The target is a methyltransferase small domain-containing protein from Poribacteria bacterium.

Target sequence: MTSFYSVSNIGELYVPVECREAVFARARVKLFAHQDLRHLNRIFTHIRHGGVAVVEGQWERITDVMDYIQRHKQDLVQQSQREVKPRDRKESRGRSTNRALQEALARLVCWADADGILQVEPPLVLPYLLELAGEPPGANEGKPFLLSLTKIQQIQNALVDTYPIPALDASLVASENVLAPRSQETIECFQEALQYVRQDAPAIVADIGCGSGCLTLLARQELGEQVEIYASDLLPEAVATTNLNLQRLFTDSDAVHVMPPGDLFDPFPSHQFDAIIFNAPWVVARVRTRAELAIHDEKQETVKRFFSQVSDFLKPDGTVLLGYADASGPKAIESLEVVMAEAGFKVDTVFKRRVATHRSKGKWEQIRVYVLCRV

Starting binder: MSKKERRIRQILQVLVINYFDWGLDLDIMLHMVERAAAKYGVPVEELIEELIRILVEEEERRRRRR

In silico complex, binder last:
Amino acid sequence: MTSFYSVSNIGELYVPVECREAVFARARVKLFAHQDLRHLNRIFTHIRHGGVAVVEGQWERITDVMDYIQRHKQDLVQQSQREVKPRDRKESRGRSTNRALQEALARLVCWADADGILQVEPPLVLPYLLELAGEPPGANEGKPFLLSLTKIQQIQNALVDTYPIPALDASLVASENVLAPRSQETIECFQEALQYVRQDAPAIVADIGCGSGCLTLLARQELGEQVEIYASDLLPEAVATTNLNLQRLFTDSDAVHVMPPGDLFDPFPSHQFDAIIFNAPWVVARVRTRAELAIHDEKQETVKRFFSQVSDFLKPDGTVLLGYADASGPKAIESLEVVMAEAGFKVDTVFKRRVATHRSKGKWEQIRVYVLCRV
Amino acid sequence: MSKKERRIRQILQVLVINYFDWGLDLDIMLHMVERAAAKYGVPVEELIEELIRILVEEEERRRRRR
């Protein structure tokens, strides 16, 4: 999900969702040309008072502005610190200062364009800009848009901070709005499930909610490069990120079809698939992220919708590879089993891994990948 | 020279400058070239040839300044 706002007569601004009100409603926008960048306190004061600073000029001078704000972050703290209980004052002050800093840096912005070029002196390349940030309105018309320095740094570091996937012997790019797999254990469970169904020689496979393309790539690896794989996701950024990872890793991916973004099966052709991959936690997380702007759905509703649709897309002897993160407790598993049975599926086998959710506190959850077949 | 051709040349020049000034990786440069080729409907081979030409010219320019 991307968030862009029209900023008066200046253009579209990409901002983090948590900063929306600070930028959106009442921000005064000021242009600071290269010669103005030496006036660090003037820029800082504008930002401290809630303004948006559009900065132009040499990148090094622009980073000097960011460094100045970071060094003076204590001056961003509001009087509301008085309302914090005395025993929590130091910890609360640290969290309040960090929040204030992030909100301030979100208002320090530069021009970029749809060719992946930051308009500073000299121009700076932002590799994979649209893949990682999404496409702003008017990008096809060549309109520039504004990015915060924190987003610029995230993009600059994306290729250094790629996400390793041992099962693929590769690293993947993931964007801010496209969740990387939290654990290798989920991927290991799917790898085992794919190896298990490989015996049936599946020819046409679907990946519902492909994210960064991890399971799409894994299916290609485990089932064979000739297997037709159809993949899509609700988020445009996920579809773009999957395409990026395919392009980065393979010169030939003709059998992999990344469909337009859409809900569940909506973007998929009316094929009868041999196998359907659906990792529920990743798909539910995406729905909730989008719904935070509109509606909150329960996890069970998304799983039920999947099962209400799946029979139209699955061969009679096809299989479903369903990922499910343990909701702690037998009630969640019982509820899932009821949904499966009501949809006409039985469990052939289950692959499981335990994943630490907080290693210092000894908390765990169980990752499951079910292999389902029709009754 | 068309608007499209001028834009492509600008993109290639920026890639080369980023290579020398900020260590832009060669594989990433080639990816950006392939993206530009697809976006603007130009054969990738033509853009690679032009990229190499600009890269050599820029290397010579920097050598002379030292």

All structures and binding outcomes here are computed predictions, not measurements.

Problem: Is mutating the binder's arginine 7 to valine, asparagine 18 to serine and leucine 24 to arginine predicted to help or hurt?

Solution: It hurts greatly, and the model cannot place the binder reliably. In the starting design, which remains the current lead, Arg7 forms salt bridges with target Asp113 and Asp115, Asn18 hydrogen-bonds to the backbone of target Pro123 and Val125, and Leu24 touches Val125. Any of these may be missed.

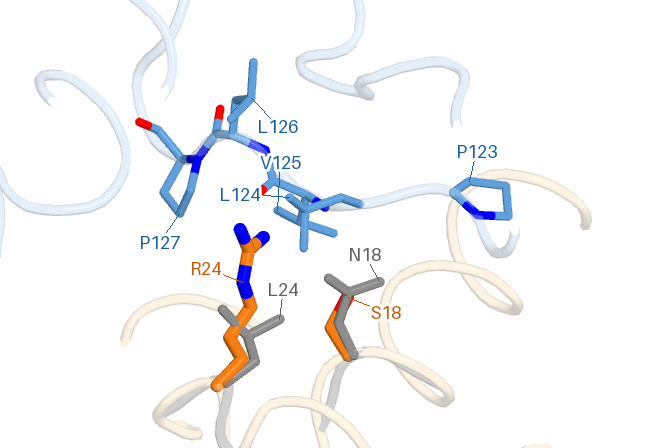
Leucine 24 to arginine and asparagine 18 to serine, overlaid on the earlier pose by target residues Pro123 to Pro127, with old side chains gray, new ones orange and the target blue. In every panel, a dashed line is a polar contact in that particular model; the text goes by what most predictions agree on, which may be fewer bonds.

Problem: Determine whether valine 14 to lysine with arginine 35 to glutamine retains, exceeds or falls short of the current lead's predicted binding.

Solution: It falls far short, with no dependable pose. Lysine brings charge where Val14 meets the target's nonpolar Ile117 and Pro123, while glutamine cannot replace Arg35's salt bridge to target Glu131.

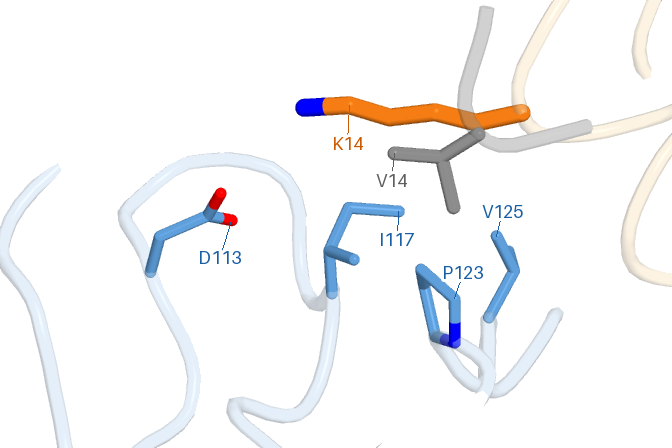
Valine 14 to lysine, with target Asp113, Ile117, Pro123 and Val125.

Problem: What happens to modelled binding when the binder carries isoleucine 11 to leucine and leucine 24 to asparagine?

Solution: It deteriorates. Leu11 keeps the contact with target Asp115 and adds Ile117, but polar Asn24 only grazes target Val125. Losing leucine's nonpolar packing there may outweigh the gain.

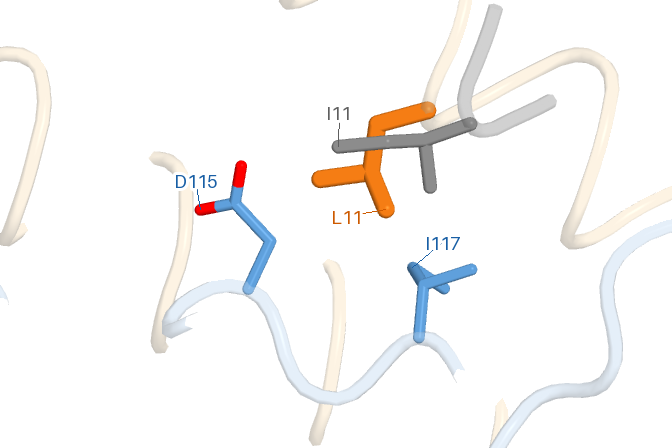
Isoleucine 11 to leucine, with target Asp115 and Ile117.

Problem: Would arginine 35 to lysine plus lysine 39 to histidine give a better predicted binder?

Solution: No, an equivalent one, so the current lead stays. Lys35 preserves the salt bridge to target Glu131, suggesting that either positive side chain serves. His39 gives up the bridge to target Asp115, apparently a tolerable loss amid small shifts elsewhere.

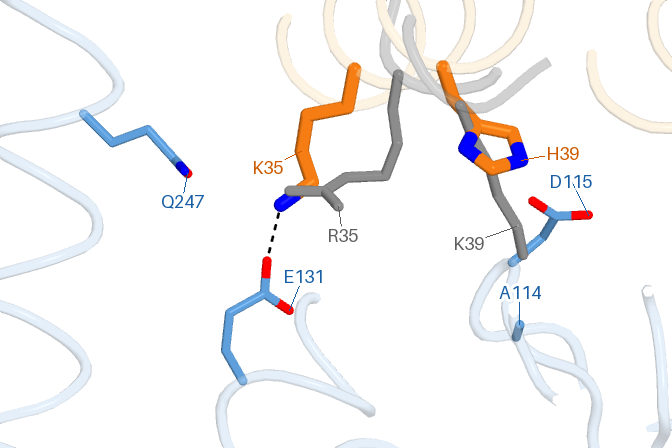
Arginine 35 to lysine and lysine 39 to histidine, with target Ala114, Asp115, Glu131 and Gln247.

Problem: Should asparagine 18 to phenylalanine with tryptophan 22 to leucine help or hurt predicted binding?

Solution: It hurts greatly, leaving the pose uncertain. Phenylalanine's ring cannot make Asn18's hydrogen bonds to the target backbone, and leucine offers less surface than Trp22 to target Leu124.

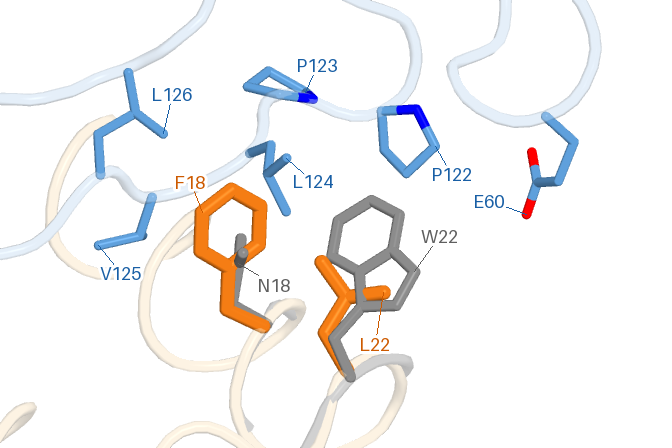
Asparagine 18 to phenylalanine and tryptophan 22 to leucine, overlaid on the earlier pose by target Pro122 to Leu126.

Problem: Does valine 14 to isoleucine with histidine 31 to phenylalanine retain, exceed or fall short of the current lead's computed binding?

Solution: It exceeds it, and both mutations carry forward. The partners are unchanged: target Ile117 and Pro123 for position 14, and target Tyr128 for position 31. Both new side chains are more hydrophobic and may cover these surfaces better, though their contributions cannot be separated.

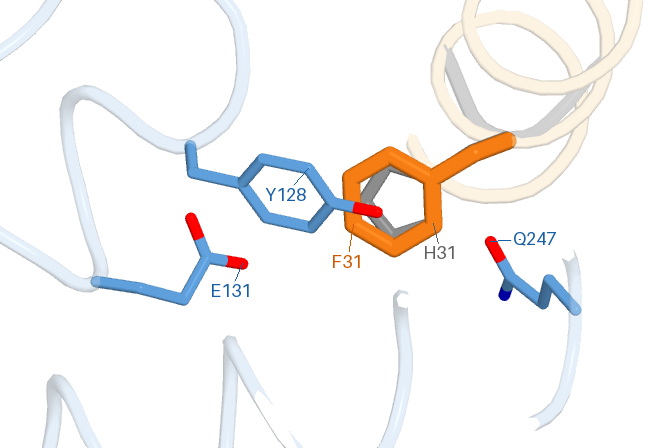
Histidine 31 to phenylalanine, with the old binder overlaid on the new pose by target Tyr128, Glu131 and Gln247.

Problem: How does predicted binding respond to isoleucine 14 to tyrosine and asparagine 18 to leucine?

Solution: It deteriorates sharply, and no reliable pose emerges. Tyrosine may be too bulky for Ile14's place against target Ile117 and Pro123. Leucine approximates asparagine's shape but lacks its hydrogen-bonding amide.

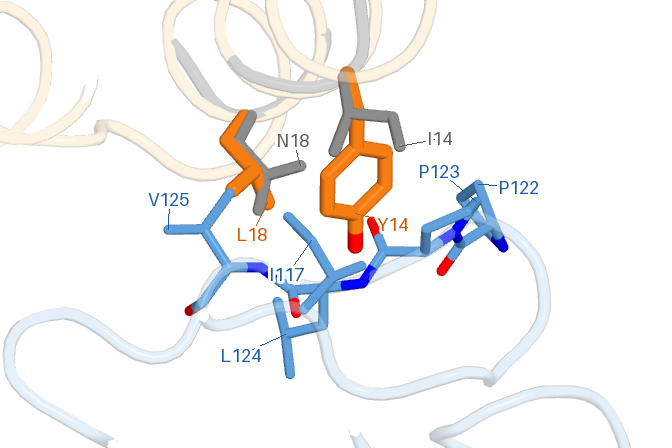
Isoleucine 14 to tyrosine and asparagine 18 to leucine, overlaid on the earlier pose by target Ile117 and Pro122 to Val125.

Problem: Would ordering asparagine 18 to serine with methionine 32 to isoleucine be expected to yield a better binder?

Solution: No, a much worse one, without a settled pose. Serine is polar but probably too short to reproduce Asn18's backbone bonds. Branched isoleucine may also fit poorly where flexible Met32 meets target Val125 and Pro127.

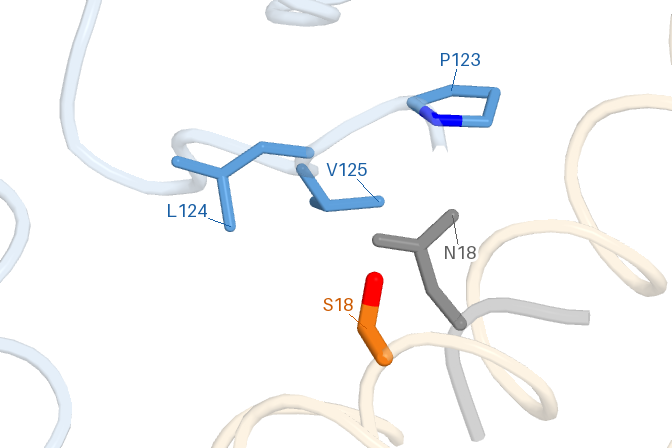
Asparagine 18 to serine, with target Pro123, Leu124 and Val125.

Problem: In the model, does tryptophan 22 to tyrosine with methionine 32 to leucine help or hurt?

Solution: It helps, and this candidate becomes the current lead. Trp22 rested on target Leu124; Tyr22 also reaches target Trp59 and Pro122 and hydrogen-bonds to Pro122's backbone. Leu32 keeps target Pro127 but releases Val125. Elsewhere, binder Ile17 gains target Pro122, and binder Lys39 bonds to the backbone of target Ala114. Tyrosine's ring and hydroxyl plausibly contribute, but the mutation is not tested alone.

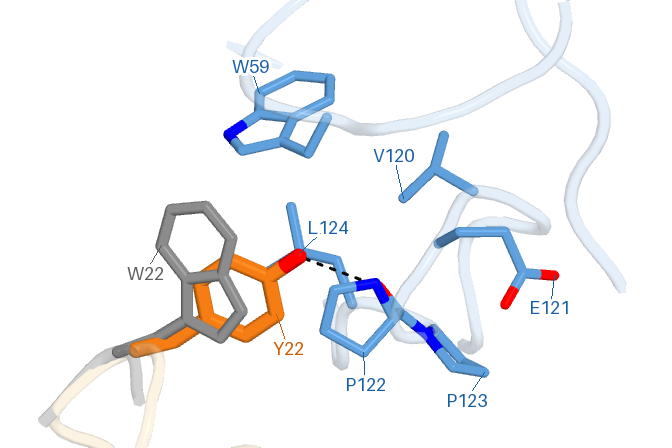
Tryptophan 22 to tyrosine, with the old binder overlaid on the new pose by target Trp59, Pro122 and Leu124.

Problem: Determine whether asparagine 18 to aspartate with isoleucine 28 to threonine retains, exceeds or falls short of the current lead's predicted binding.

Solution: It falls far short, and the binder shifts to another pose. Asp18 pairs with target Arg288, while position 28 leaves target Pro127 for Leu179, Pro281 and Ala285. Aspartate lacks asparagine's side-chain hydrogen-bond donor, which may undermine the original placement.

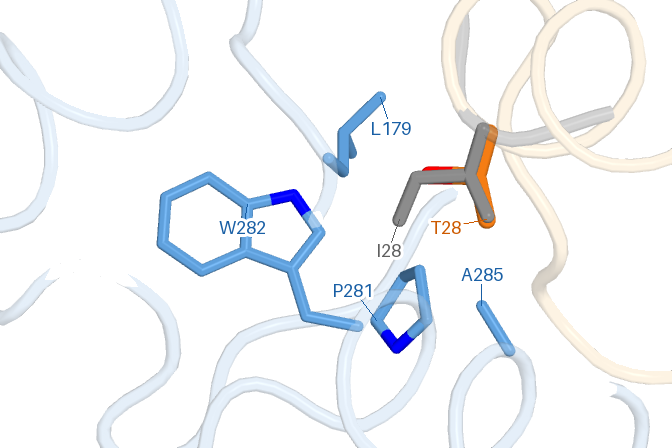
Isoleucine 28 to threonine, with the old binder overlaid on the new pose by target Leu179, Pro281, Trp282 and Ala285.

Problem: What happens to computed binding with leucine 24 to tryptophan and isoleucine 28 to methionine?

Solution: It deteriorates sharply. Leu24, in the binder's loop, only brushed target Pro127, whereas Trp24 lies against target Val125, Pro127 and Leu159. Met28 keeps Pro127. These contacts do not explain the decline.

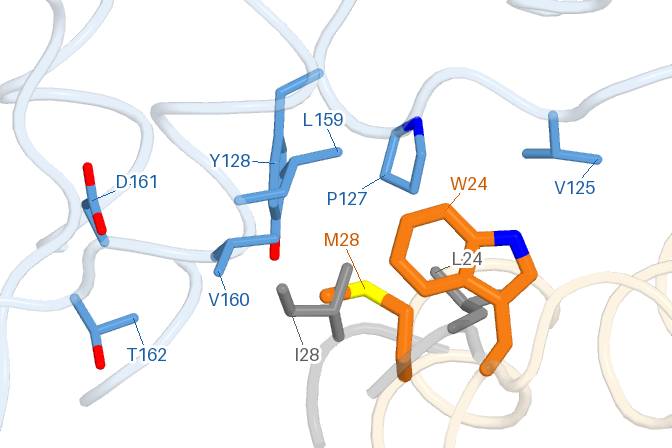
Isoleucine 28 to methionine and leucine 24 to tryptophan, with target residues including Val125, Pro127 and Leu159.

Problem: Would aspartate 21 to glutamate, isoleucine 28 to proline and glutamate 34 to arginine give a better predicted binder?

Solution: Yes, a better one, and all three join the current lead. The longer Glu21 rests on target Pro122, which Asp21 only skimmed. Pro28 retains target Pro127, and Arg34 lightly reaches target Gln247 and Arg248, where Glu34 had no steady contact. Binder Leu24, Phe31 and Arg35 also gain contacts, suggesting a closer overall fit that no single mutation can claim.

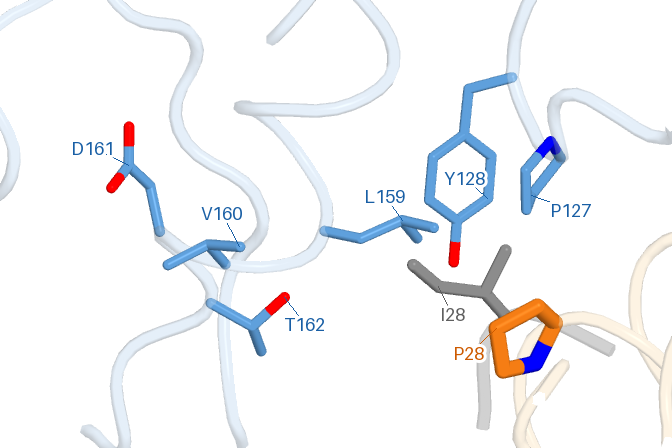
Isoleucine 28 to proline, with target Pro127, Tyr128 and Leu159 to Thr162.

Problem: Is tyrosine 22 to asparagine with leucine 24 to proline expected to help or hurt binding?

Solution: It hurts greatly. Asn22 loses target Trp59 and Pro122, including the backbone bond, and scarcely reaches Leu124. Pro24 leaves target Pro127, and binder Ile17 loses Pro122. The smaller side chains seem unable to cover this nonpolar stretch.

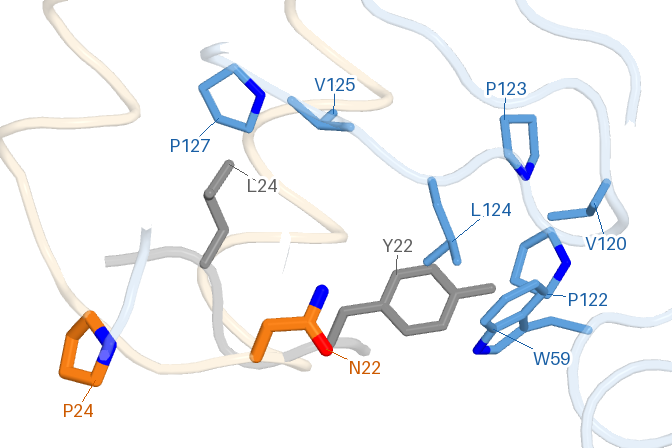
Tyrosine 22 to asparagine and leucine 24 to proline, with target Trp59, Pro122, Leu124 and Pro127.

Problem: Does arginine 7 to leucine with tyrosine 22 to histidine retain, exceed or fall short of the current lead's modelled binding?

Solution: It falls far short. Leu7 forfeits the salt bridges to target Asp113 and Asp115. His22 keeps only target Leu124, suggesting that a shorter ring cannot match tyrosine's reach. Either loss could be responsible.

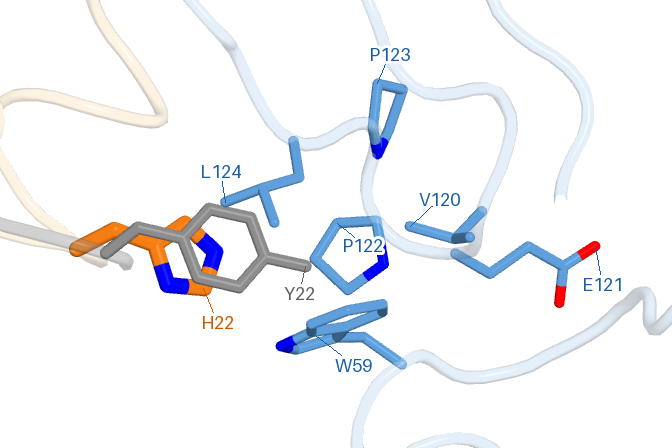
Tyrosine 22 to histidine, with target Trp59 and Val120 to Leu124.

Problem: What becomes of predicted binding with asparagine 18 to aspartate, phenylalanine 31 to leucine and tyrosine 40 to glycine?

Solution: It deteriorates sharply, with no trustworthy pose. Besides altering Asn18, this candidate shrinks Phe31, which now touches target Tyr128, Glu131, Leu244, Gln247 and Arg248. Glycine also removes Tyr40's hydrogen bond to target Asp115 and may loosen the binder's helix.

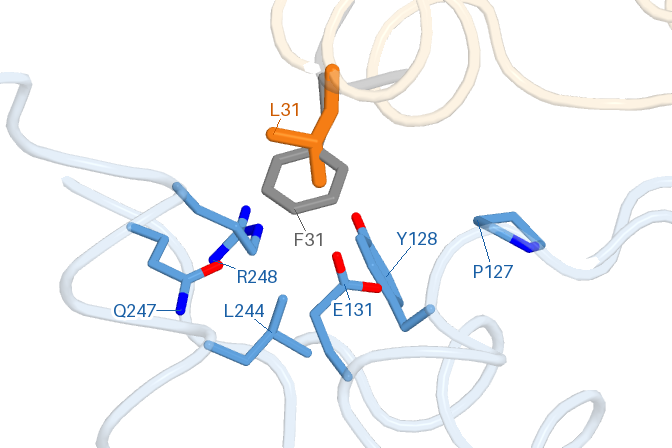
Phenylalanine 31 to leucine, overlaid on the earlier pose by target Tyr128, Glu131, Leu244, Gln247 and Arg248.

Problem: Would ordering arginine 7 to isoleucine with asparagine 18 to tryptophan be expected to yield a better binder?

Solution: No, a much worse one that the model cannot position reliably. Isoleucine offers no charge to target Asp113 and Asp115, and tryptophan is probably too large to bond to the target backbone as Asn18 does.

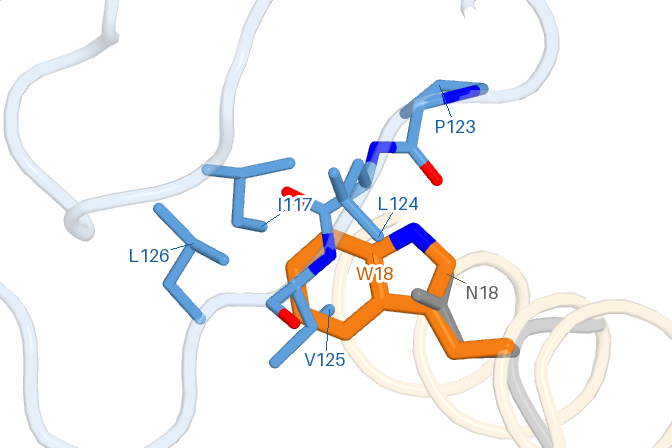
Asparagine 18 to tryptophan, overlaid on the earlier pose by target Ile117 and Pro123 to Leu126.

The best design carries Ile14, Glu21, Tyr22, Pro28, Phe31, Leu32 and Arg34. It has a confidently modelled interface and is predicted to bind far better than the starting binder.

Final sequence: MSKKERRIRQILQILVINYFEYGLDLDPMLFLVRRAAAKYGVPVEELIEELIRILVEEEERRRRRR

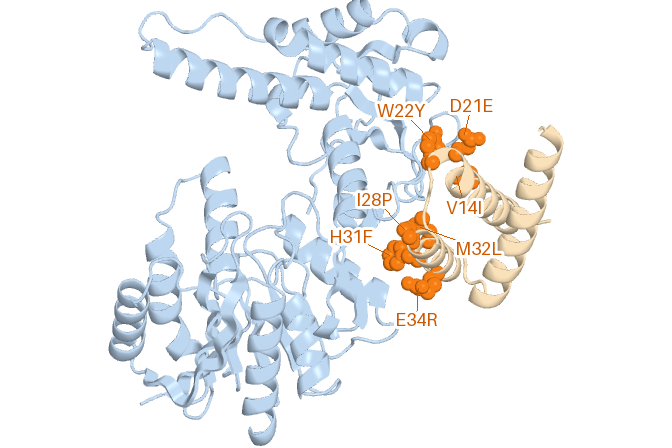
The final complex, with the target pale blue, the binder pale orange and mutated side chains as orange spheres.

The predictions favor a binder that follows the target's loop from Asp113 to Tyr128. Asn18 appears central, bonding to the backbone of target Pro123 and Val125. Every candidate replacing it fares far worse, although each carries other mutations too.

Around it, the predictions favor moderately sized nonpolar side chains: binder Ile14 against target Ile117 and Pro123, Leu15 against Val125, and Leu24, Pro28 and Leu32 against Pro127. Rings suit the flanks, with binder Tyr22 reaching target Trp59 and Pro122, and binder Phe31 lying between target Tyr128 and the helix bearing Leu244. The target's acidic Asp113 and Asp115 favor arginine at binder position 7, and its Glu131 favors arginine or lysine at 35.

The predictions argue against replacing Asn18, neutralizing Arg7, shortening Tyr22, or putting charge or a large ring at 14. They also caution against adding bulk at 24 merely to gain contacts.